Shaping a minibinder against a PemK/MazF family toxin

The surface covered by the binder in this study combined a helix near the target's C-terminus, the tail after it, and neighbouring strands and loops, with both nonpolar and charged side chains on display. It belonged to a bacterial PemK/MazF family toxin from a type II toxin-antitoxin system. All structures and effects on binding described here were computed by a prediction model, and none was measured in a laboratory.

Target sequence: MTTAAMRRGDVWLARLDKIRPLVVLTRDPLASILNAVIAAPITSTVRNLSTEVAVGPDDGVRVRSVANLDNVQLVARSRLVRRVGRVKPTTMRAICEALATAVDCG

Starting binder, 82 residues: SRAELAIDILEFLWKKFPGMKSPAAVRALNKYLRGEIDKEEMLRIAKKQGVSEKTLKEIAKMNIEEFRKLMEEFEKELKAAS

In silico complex, binder last:
Amino acid sequence: MTTAAMRRGDVWLARLDKIRPLVVLTRDPLASILNAVIAAPITSTVRNLSTEVAVGPDDGVRVRSVANLDNVQLVARSRLVRRVGRVKPTTMRAICEALATAVDCG
Amino acid sequence: SRAELAIDILEFLWKKFPGMKSPAAVRALNKYLRGEIDKEEMLRIAKKQGVSEKTLKEIAKMNIEEFRKLMEEFEKELKAAS
């Protein structure tokens, strides 16, 4: 089975409770290899939390939204429908900081 | 980096506790291990974040030393991968 090219920071539509965009967080090259990836869902419902990161048209998300690092989940590759964008480097750095905050592992 | 550590700990804990779904639940566990909250508060947060009843029962049975030993296993796996 040919593995679709998938990279950390890609924004994909996925079949979750409904079709939702998500941003891939699993490190390269594993993101292109593994049967499941860690990803944060993207939602237009903004709560202004430190674990939410703004995403918008420059990231491939038409409606100004947030990536929700409190709801990071493991998503099977088979649930990923199509790639709609890729977050900017500045957005990715903010996502990484928000994830570290959400886990509070240090 | 802190983000990479966060990803690694999520992957480890989700493998050990398949019903654990949430970074907020992992954050509560970390706070409990540091003595910032008690076990009941940690479990309350985990339940609110959708951690399965099976996983909550498993976590409730573990004392703090068992959790520390689990985190030592994580650290050994992380070091062995370097």

Each step edited the best design so far, called the template.

Step 1 applied p.Ala6Trp/p.Ser22Asn/p.Pro23Phe to the binder's first helix, the following loop and the second helix. The starting design had no reliable placement on the target, so the old residues had no assignable partners. Predicted binding was reduced. Even with two added aromatic rings the binder remained unplaced, leaving no contacts to explain the decline.

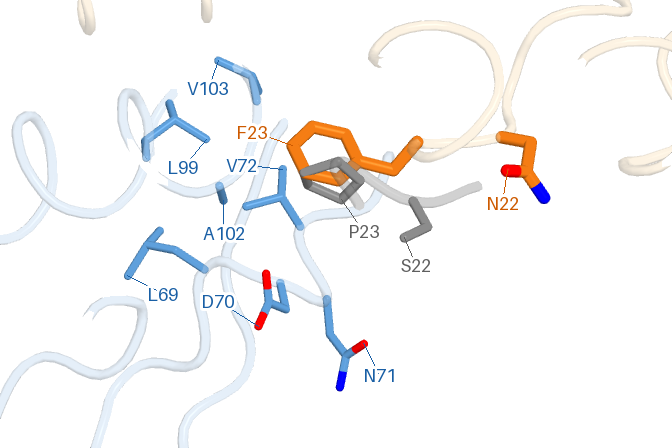
Edits p.Pro23Phe/p.Ser22Asn near target Leu69, Leu99 and Val103, with old side chains gray, new ones orange and target residues blue. Each close-up shows one of several predicted models, with close polar atoms joined by dashes; the discussion ignores those that don't recur across predictions.

Step 2 made three conservative edits in the first helix, p.Glu11Asp/p.Trp14Phe/p.Lys15Arg, again at residues without known partners. Predicted affinity rose sharply, and the variant became the template. Asp11 hydrogen-bonded to target Thr26 and touched Ile38, while Phe14 rested against target Ile38, Val72 and Gln73. Arg15 lay along target Leu34 and Leu74, hydrogen-bonding to Thr26 and the Ala36 backbone. This mix of nonpolar packing and directional bonds probably fixed the helix in place, although the step did not separate the three contributions.

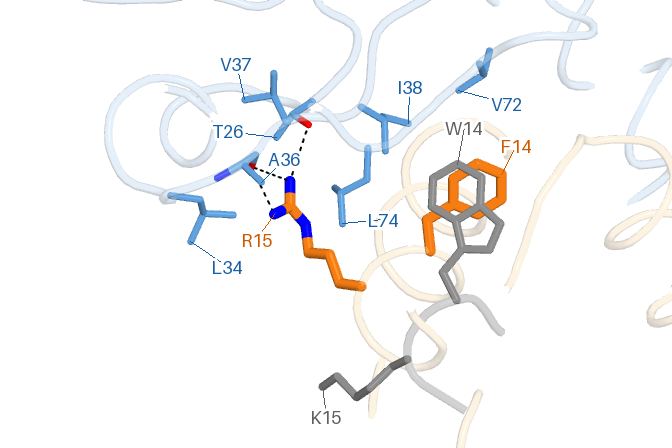
Edits p.Trp14Phe/p.Lys15Arg beside target Thr26, Ala36, Ile38 and Val72.

Step 3, p.Leu10Val, shortened a first-helix side chain that touched target Leu99 and Val103. Computed binding went up, and the edit was kept. Val10 retained target Leu99 and exchanged Val103 for Ile38, while binder Ile9 lost contact with target Cys105. The smaller residue may have let the helix settle toward the target's strand.

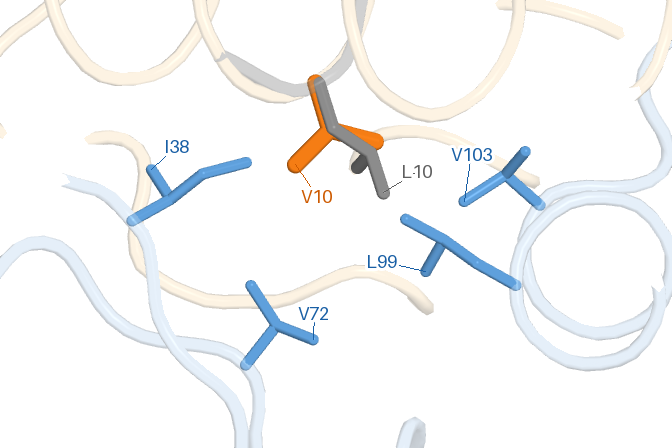
Edit p.Leu10Val among target Ile38, Leu99 and Val103.

Step 4, p.Phe14Trp, restored the original residue where phenylalanine met target Ile38, Val72 and Gln73. The edit was predicted to be severely damaging. Tryptophan traded target Val72 for Leu74, and binder Pro23 gained target Ala102. The larger ring probably fitted this patch poorly despite its contacts, suggesting that Phe14 had contributed to the gain in step 2.

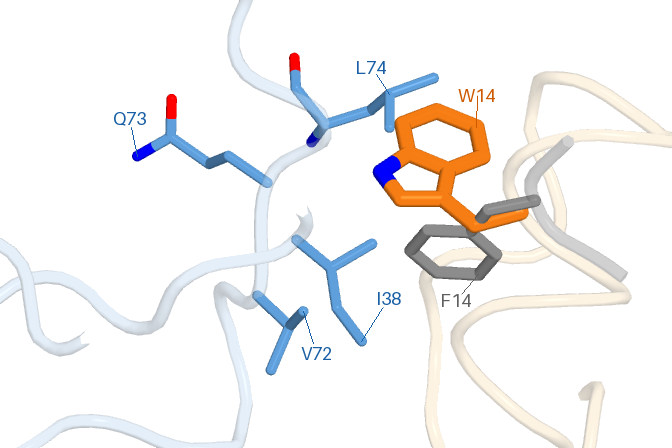
Edit p.Phe14Trp against target Ile38, Val72, Gln73 and Leu74.

Step 5, p.Ile7Pro, replaced a first-helix residue nestled against target Arg8, Leu25, Cys96 and Leu99. Predicted affinity fell steeply. The model could no longer place the binder with confidence. Proline has less reach than isoleucine and lacks a backbone amide hydrogen, and this template may have been unable to absorb the change in packing or helix geometry.

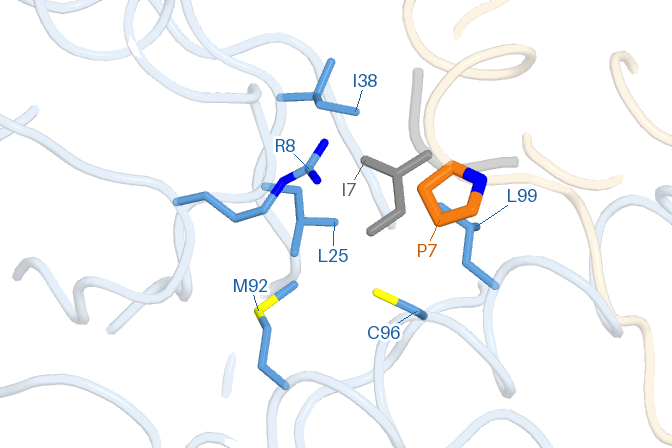
Edit p.Ile7Pro overlaid on the template's pose, near target Arg8, Leu25, Cys96 and Leu99.

Step 6, p.Ala6Thr, enlarged a small first-helix residue facing target Ala100 and Cys105. By the model, the variant was less likely to bind. Threonine kept both partners, but binder Val10 lost target Ile38 and binder Pro23 lost target Leu99. A branched side chain in this close approach may have nudged the binder out of position.

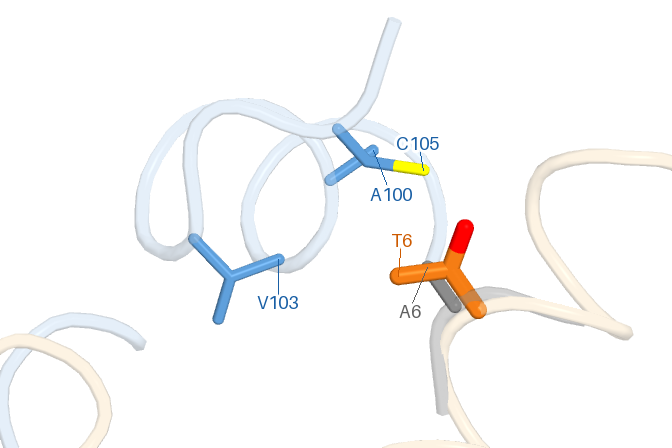
Edit p.Ala6Thr next to target Ala100, Val103 and Cys105.

Step 7, p.Arg15Tyr, exchanged the arginine that bonded to target Thr26 and Ala36 and leaned on Leu34 and Leu74. Computed binding went down markedly, and no dependable arrangement of the complex remained. A rigid phenol presumably could not reproduce arginine's combination of a flexible nonpolar stem and several hydrogen-bond donors.

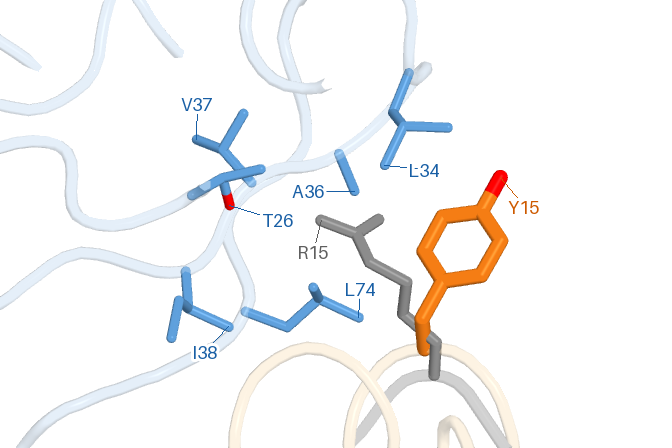
Edit p.Arg15Tyr with target Thr26, Leu34, Ala36 and Leu74.

Step 8, p.Val26Trp, altered a second-helix residue whose only partner was target Val103. Predicted binding was greatly reduced. Tryptophan reached no additional target residue. Binder Val10 shifted from target Ile38 to Val103, and binder Arg27 gained a hydrogen bond to the target's Ala102 backbone. The bulk seemed to have disturbed the seating of both helices.

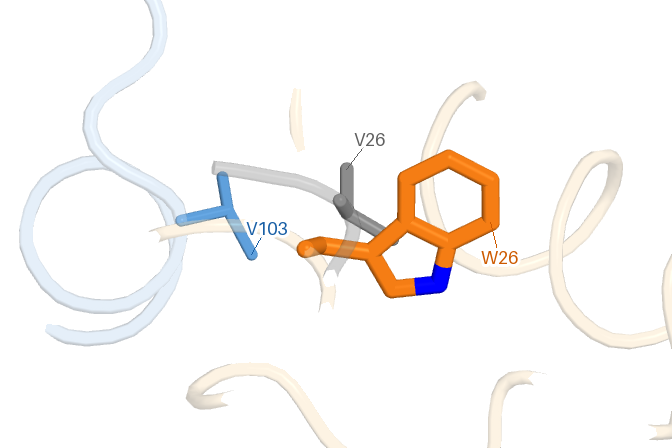
Edit p.Val26Trp beside target Val103.

Step 9 introduced p.Pro23Leu/p.Val26Ile/p.Lys31His along the second helix. Pro23 had touched target Asp70, Val72 and Leu99, Val26 had met target Val103, and Lys31 had only grazed target Asp104. The combination was predicted to be advantageous and became the template. Leu23 fitted among target Leu69, Leu99, Ala102 and Val103, Ile26 kept its predecessor's partner, and His31 hydrogen-bonded to target Asp104. Binder Ala6 and Val10 lost target Cys105 and Leu99, respectively. Better nonpolar filling and the new bond plausibly outweighed those losses, but no single edit could be credited.

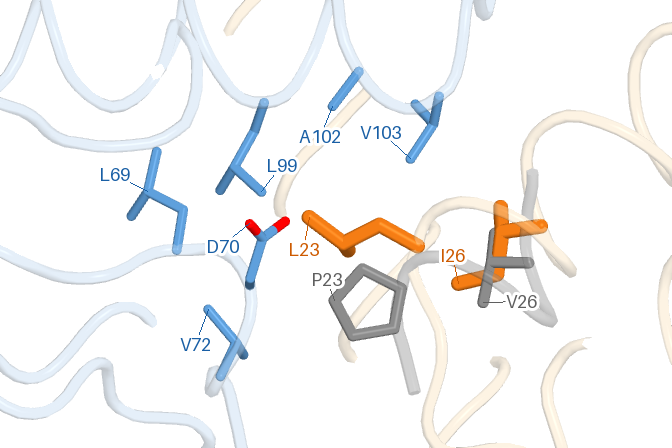
Edits p.Pro23Leu/p.Val26Ile among target Leu69, Leu99, Ala102 and Val103.

Step 10 made the second-helix edits p.Arg27Lys/p.Asn30Leu/p.Arg34Leu. The old residues had hydrogen-bonded to the target backbone at Thr101, Val103 and Asp104, respectively, and Arg34 had also formed a salt bridge with that aspartate. Predicted affinity fell a long way. All those bonds disappeared: Lys27 merely touched target Val103, Leu30 had no lasting partner, and binder Leu34 just brushed target Cys105. Binder His31 gained a backbone bond to target Val103, but Arg15, Leu23 and Ile26 each lost some packing. The likely cost was the loss of polar groups suited to the exposed backbone at the end of the target helix.

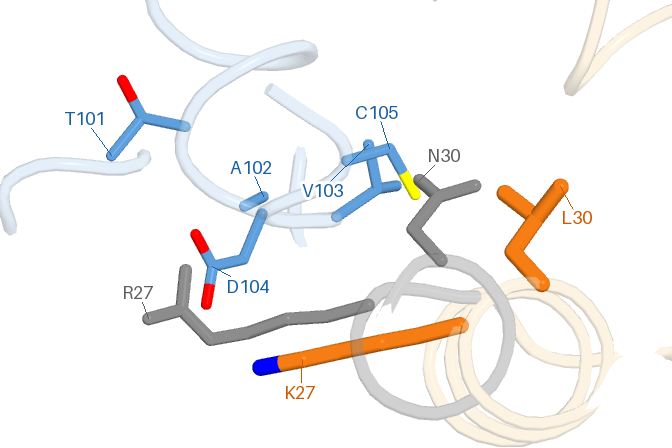
Edits p.Arg27Lys/p.Asn30Leu along target Thr101 to Cys105.

Step 11 combined p.Asp11Leu/p.Arg27Asn/p.Leu78Lys. Binder Asp11 had engaged target Thr26 and Ile38, and binder Arg27 had met target Thr101, Val103 and Asp104. Leu78, in the fifth helix, had touched the target's own Arg27. The model judged the variant far less likely to bind and gave it no settled position. Removing aspartate's hydrogen bond, shortening the arginine and bringing lysine near a positive target residue were all possible causes.

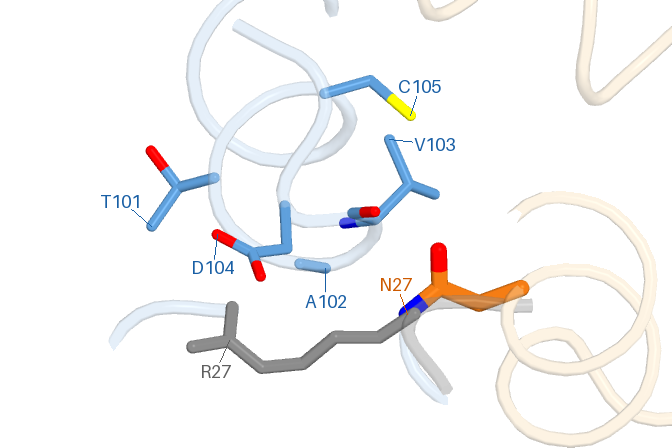
Edit p.Arg27Asn near target Thr101, Val103 and Asp104.

Step 12 applied p.Ile7Pro to the template from step 9, in which isoleucine contacted target Arg8, Leu25, Cys96 and Leu99. Predicted binding was improved, and the edit was carried forward. Proline kept all those partners except Leu25. Binder Ala6 gained target Leu99 and Ile9 regained target Cys105, while binder Ala3 lost target Cys96. Only the three second-helix edits distinguished this background from that of step 5. They may have anchored the binder enough to accommodate a proline early in the first helix, though the contacts did not clearly explain the benefit.

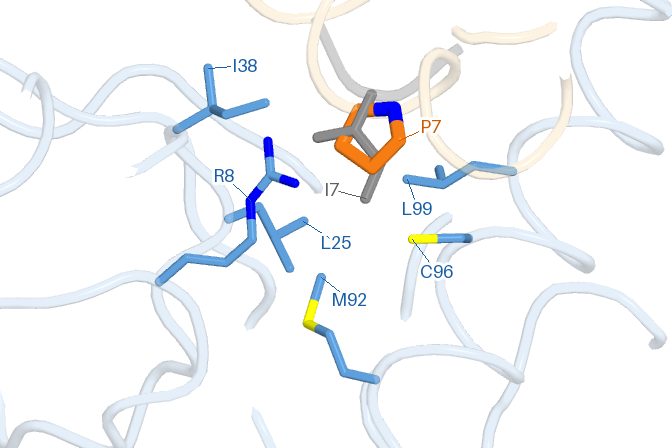
Edit p.Ile7Pro among target Arg8, Leu25, Cys96 and Leu99.

Step 13 tried p.Ile9Leu/p.Leu23Pro/p.His31Arg. Ile9 had touched target Cys105, Leu23 had filled the patch around target Leu69 and Leu99, and His31 had bonded to target Asp104. Computed binding went down heavily, and the binder's placement became uncertain. Two of the step 9 residues had been replaced, which fitted the idea that Pro7 depended on them, although the edit at position 9 could also have mattered.

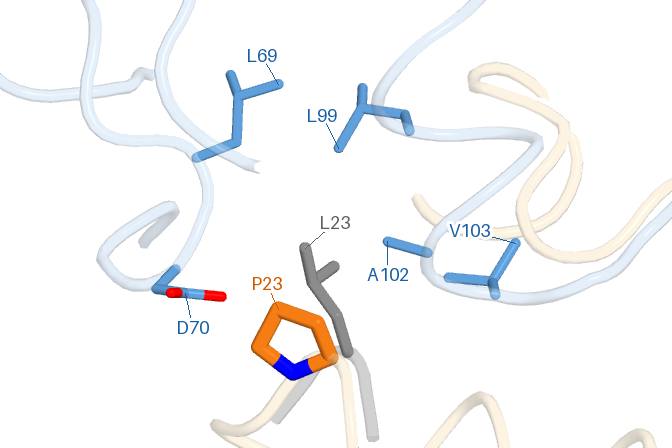
Edit p.Leu23Pro overlaid on the template's pose, near target Leu69, Leu99 and Val103.

Step 14 comprised p.Phe14Ile/p.Arg15Leu/p.Leu23Tyr. Phe14 had covered target Ile38 and Val72, Arg15 had bonded to target Thr26 and Ala36, and Leu23 had occupied its nonpolar patch. Together the edits were predicted to be highly damaging. No convincing complex emerged, perhaps because an aromatic contact and arginine's donors were removed while tyrosine crowded the leucine's site.

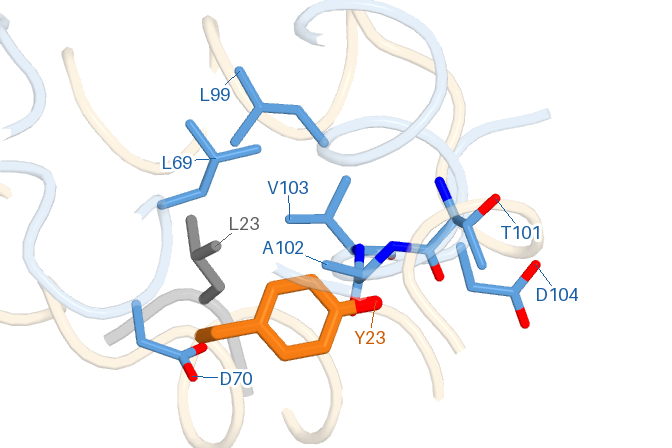
Edit p.Leu23Tyr overlaid on the template's pose, beside target Leu69, Asp70, Leu99 and Ala102.

Step 15, p.Arg2Met/p.Asn30Val/p.Arg34Tyr, changed residues that hydrogen-bonded to the target backbone at Cys105, Val103 and Asp104, respectively. Predicted affinity fell drastically, and the model could not locate the binder reliably. Losing those donors, along with two positive charges near the acidic Asp104, probably released the target's tail.

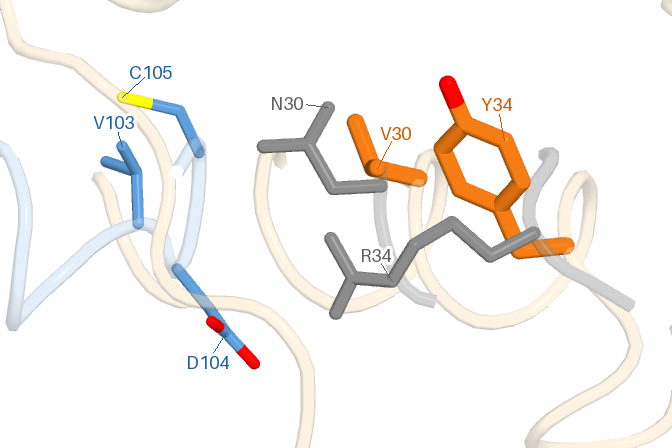
Edits p.Arg34Tyr/p.Asn30Val overlaid on the template's pose, with target Val103, Asp104 and Cys105.

Step 16 brought together p.Arg15Leu/p.Leu23Pro/p.Arg27Lys. Arg15 had held target Thr26 and Ala36, Leu23 had sat between target Leu69 and the helix, and binder Arg27 had lain against target Val103 and Asp104. Predicted binding was strongly reduced, with no trustworthy placement. Both binder helices had probably lost support at once, but the individual effects could not be separated.

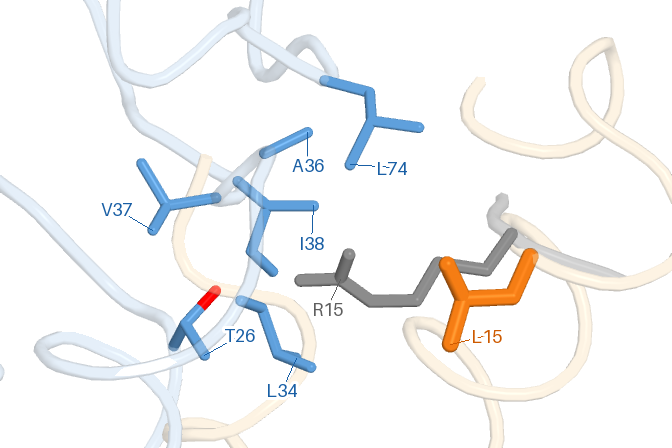
Edit p.Arg15Leu overlaid on the template's pose, near target Thr26, Leu34, Ala36 and Leu74.

The best design overall came from step 12 and carried p.Ile7Pro/p.Leu10Val/p.Glu11Asp/p.Trp14Phe/p.Lys15Arg/p.Pro23Leu/p.Val26Ile/p.Lys31His. Its predicted binding was far better than that of the start, and its interface was modelled with confidence.

Final binder: SRAELAPDIVDFLFRKFPGMKSLAAIRALNHYLRGEIDKEEMLRIAKKQGVSEKTLKEIAKMNIEEFRKLMEEFEKELKAAS

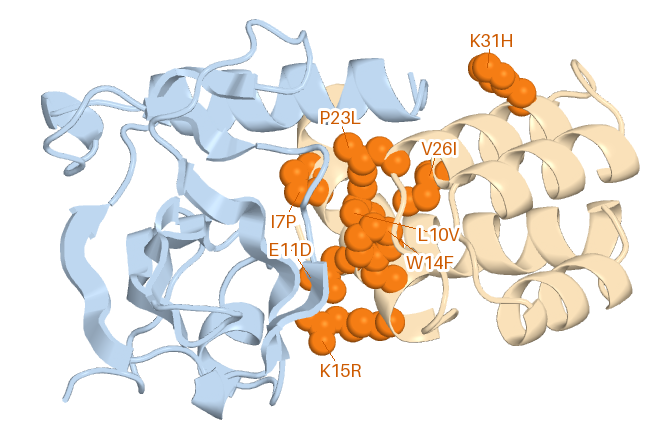
The whole final complex, with the target pale blue, the binder pale orange and side chains that differ from the start as orange spheres.

The predictions favored a binder that covered the target's nonpolar patch with two helices and secured its edges through polar bonds. In the first helix, this meant a small Ala6, a compact Val10 and Phe14 over target Ile38, and Asp11 and Arg15 bonding to target Thr26. Binder Asp8, never edited, formed salt bridges with target Arg8 and Arg27. In the second helix, the preferred set placed aliphatic Leu23 and Ile26 against target Val103. Binder Arg27, Asn30, His31 and Arg34, joined by Arg2 from the first helix, surrounded the target's tail with hydrogen-bond donors and positive charge, although these were only tested in groups.

The predictions disfavored tryptophan at binder positions 14 and 26, threonine at 6, tyrosine at 15, and combinations that stripped away the polar contacts at the edges. Proline at position 7 was favored only with Leu23, Ile26 and His31 already in place.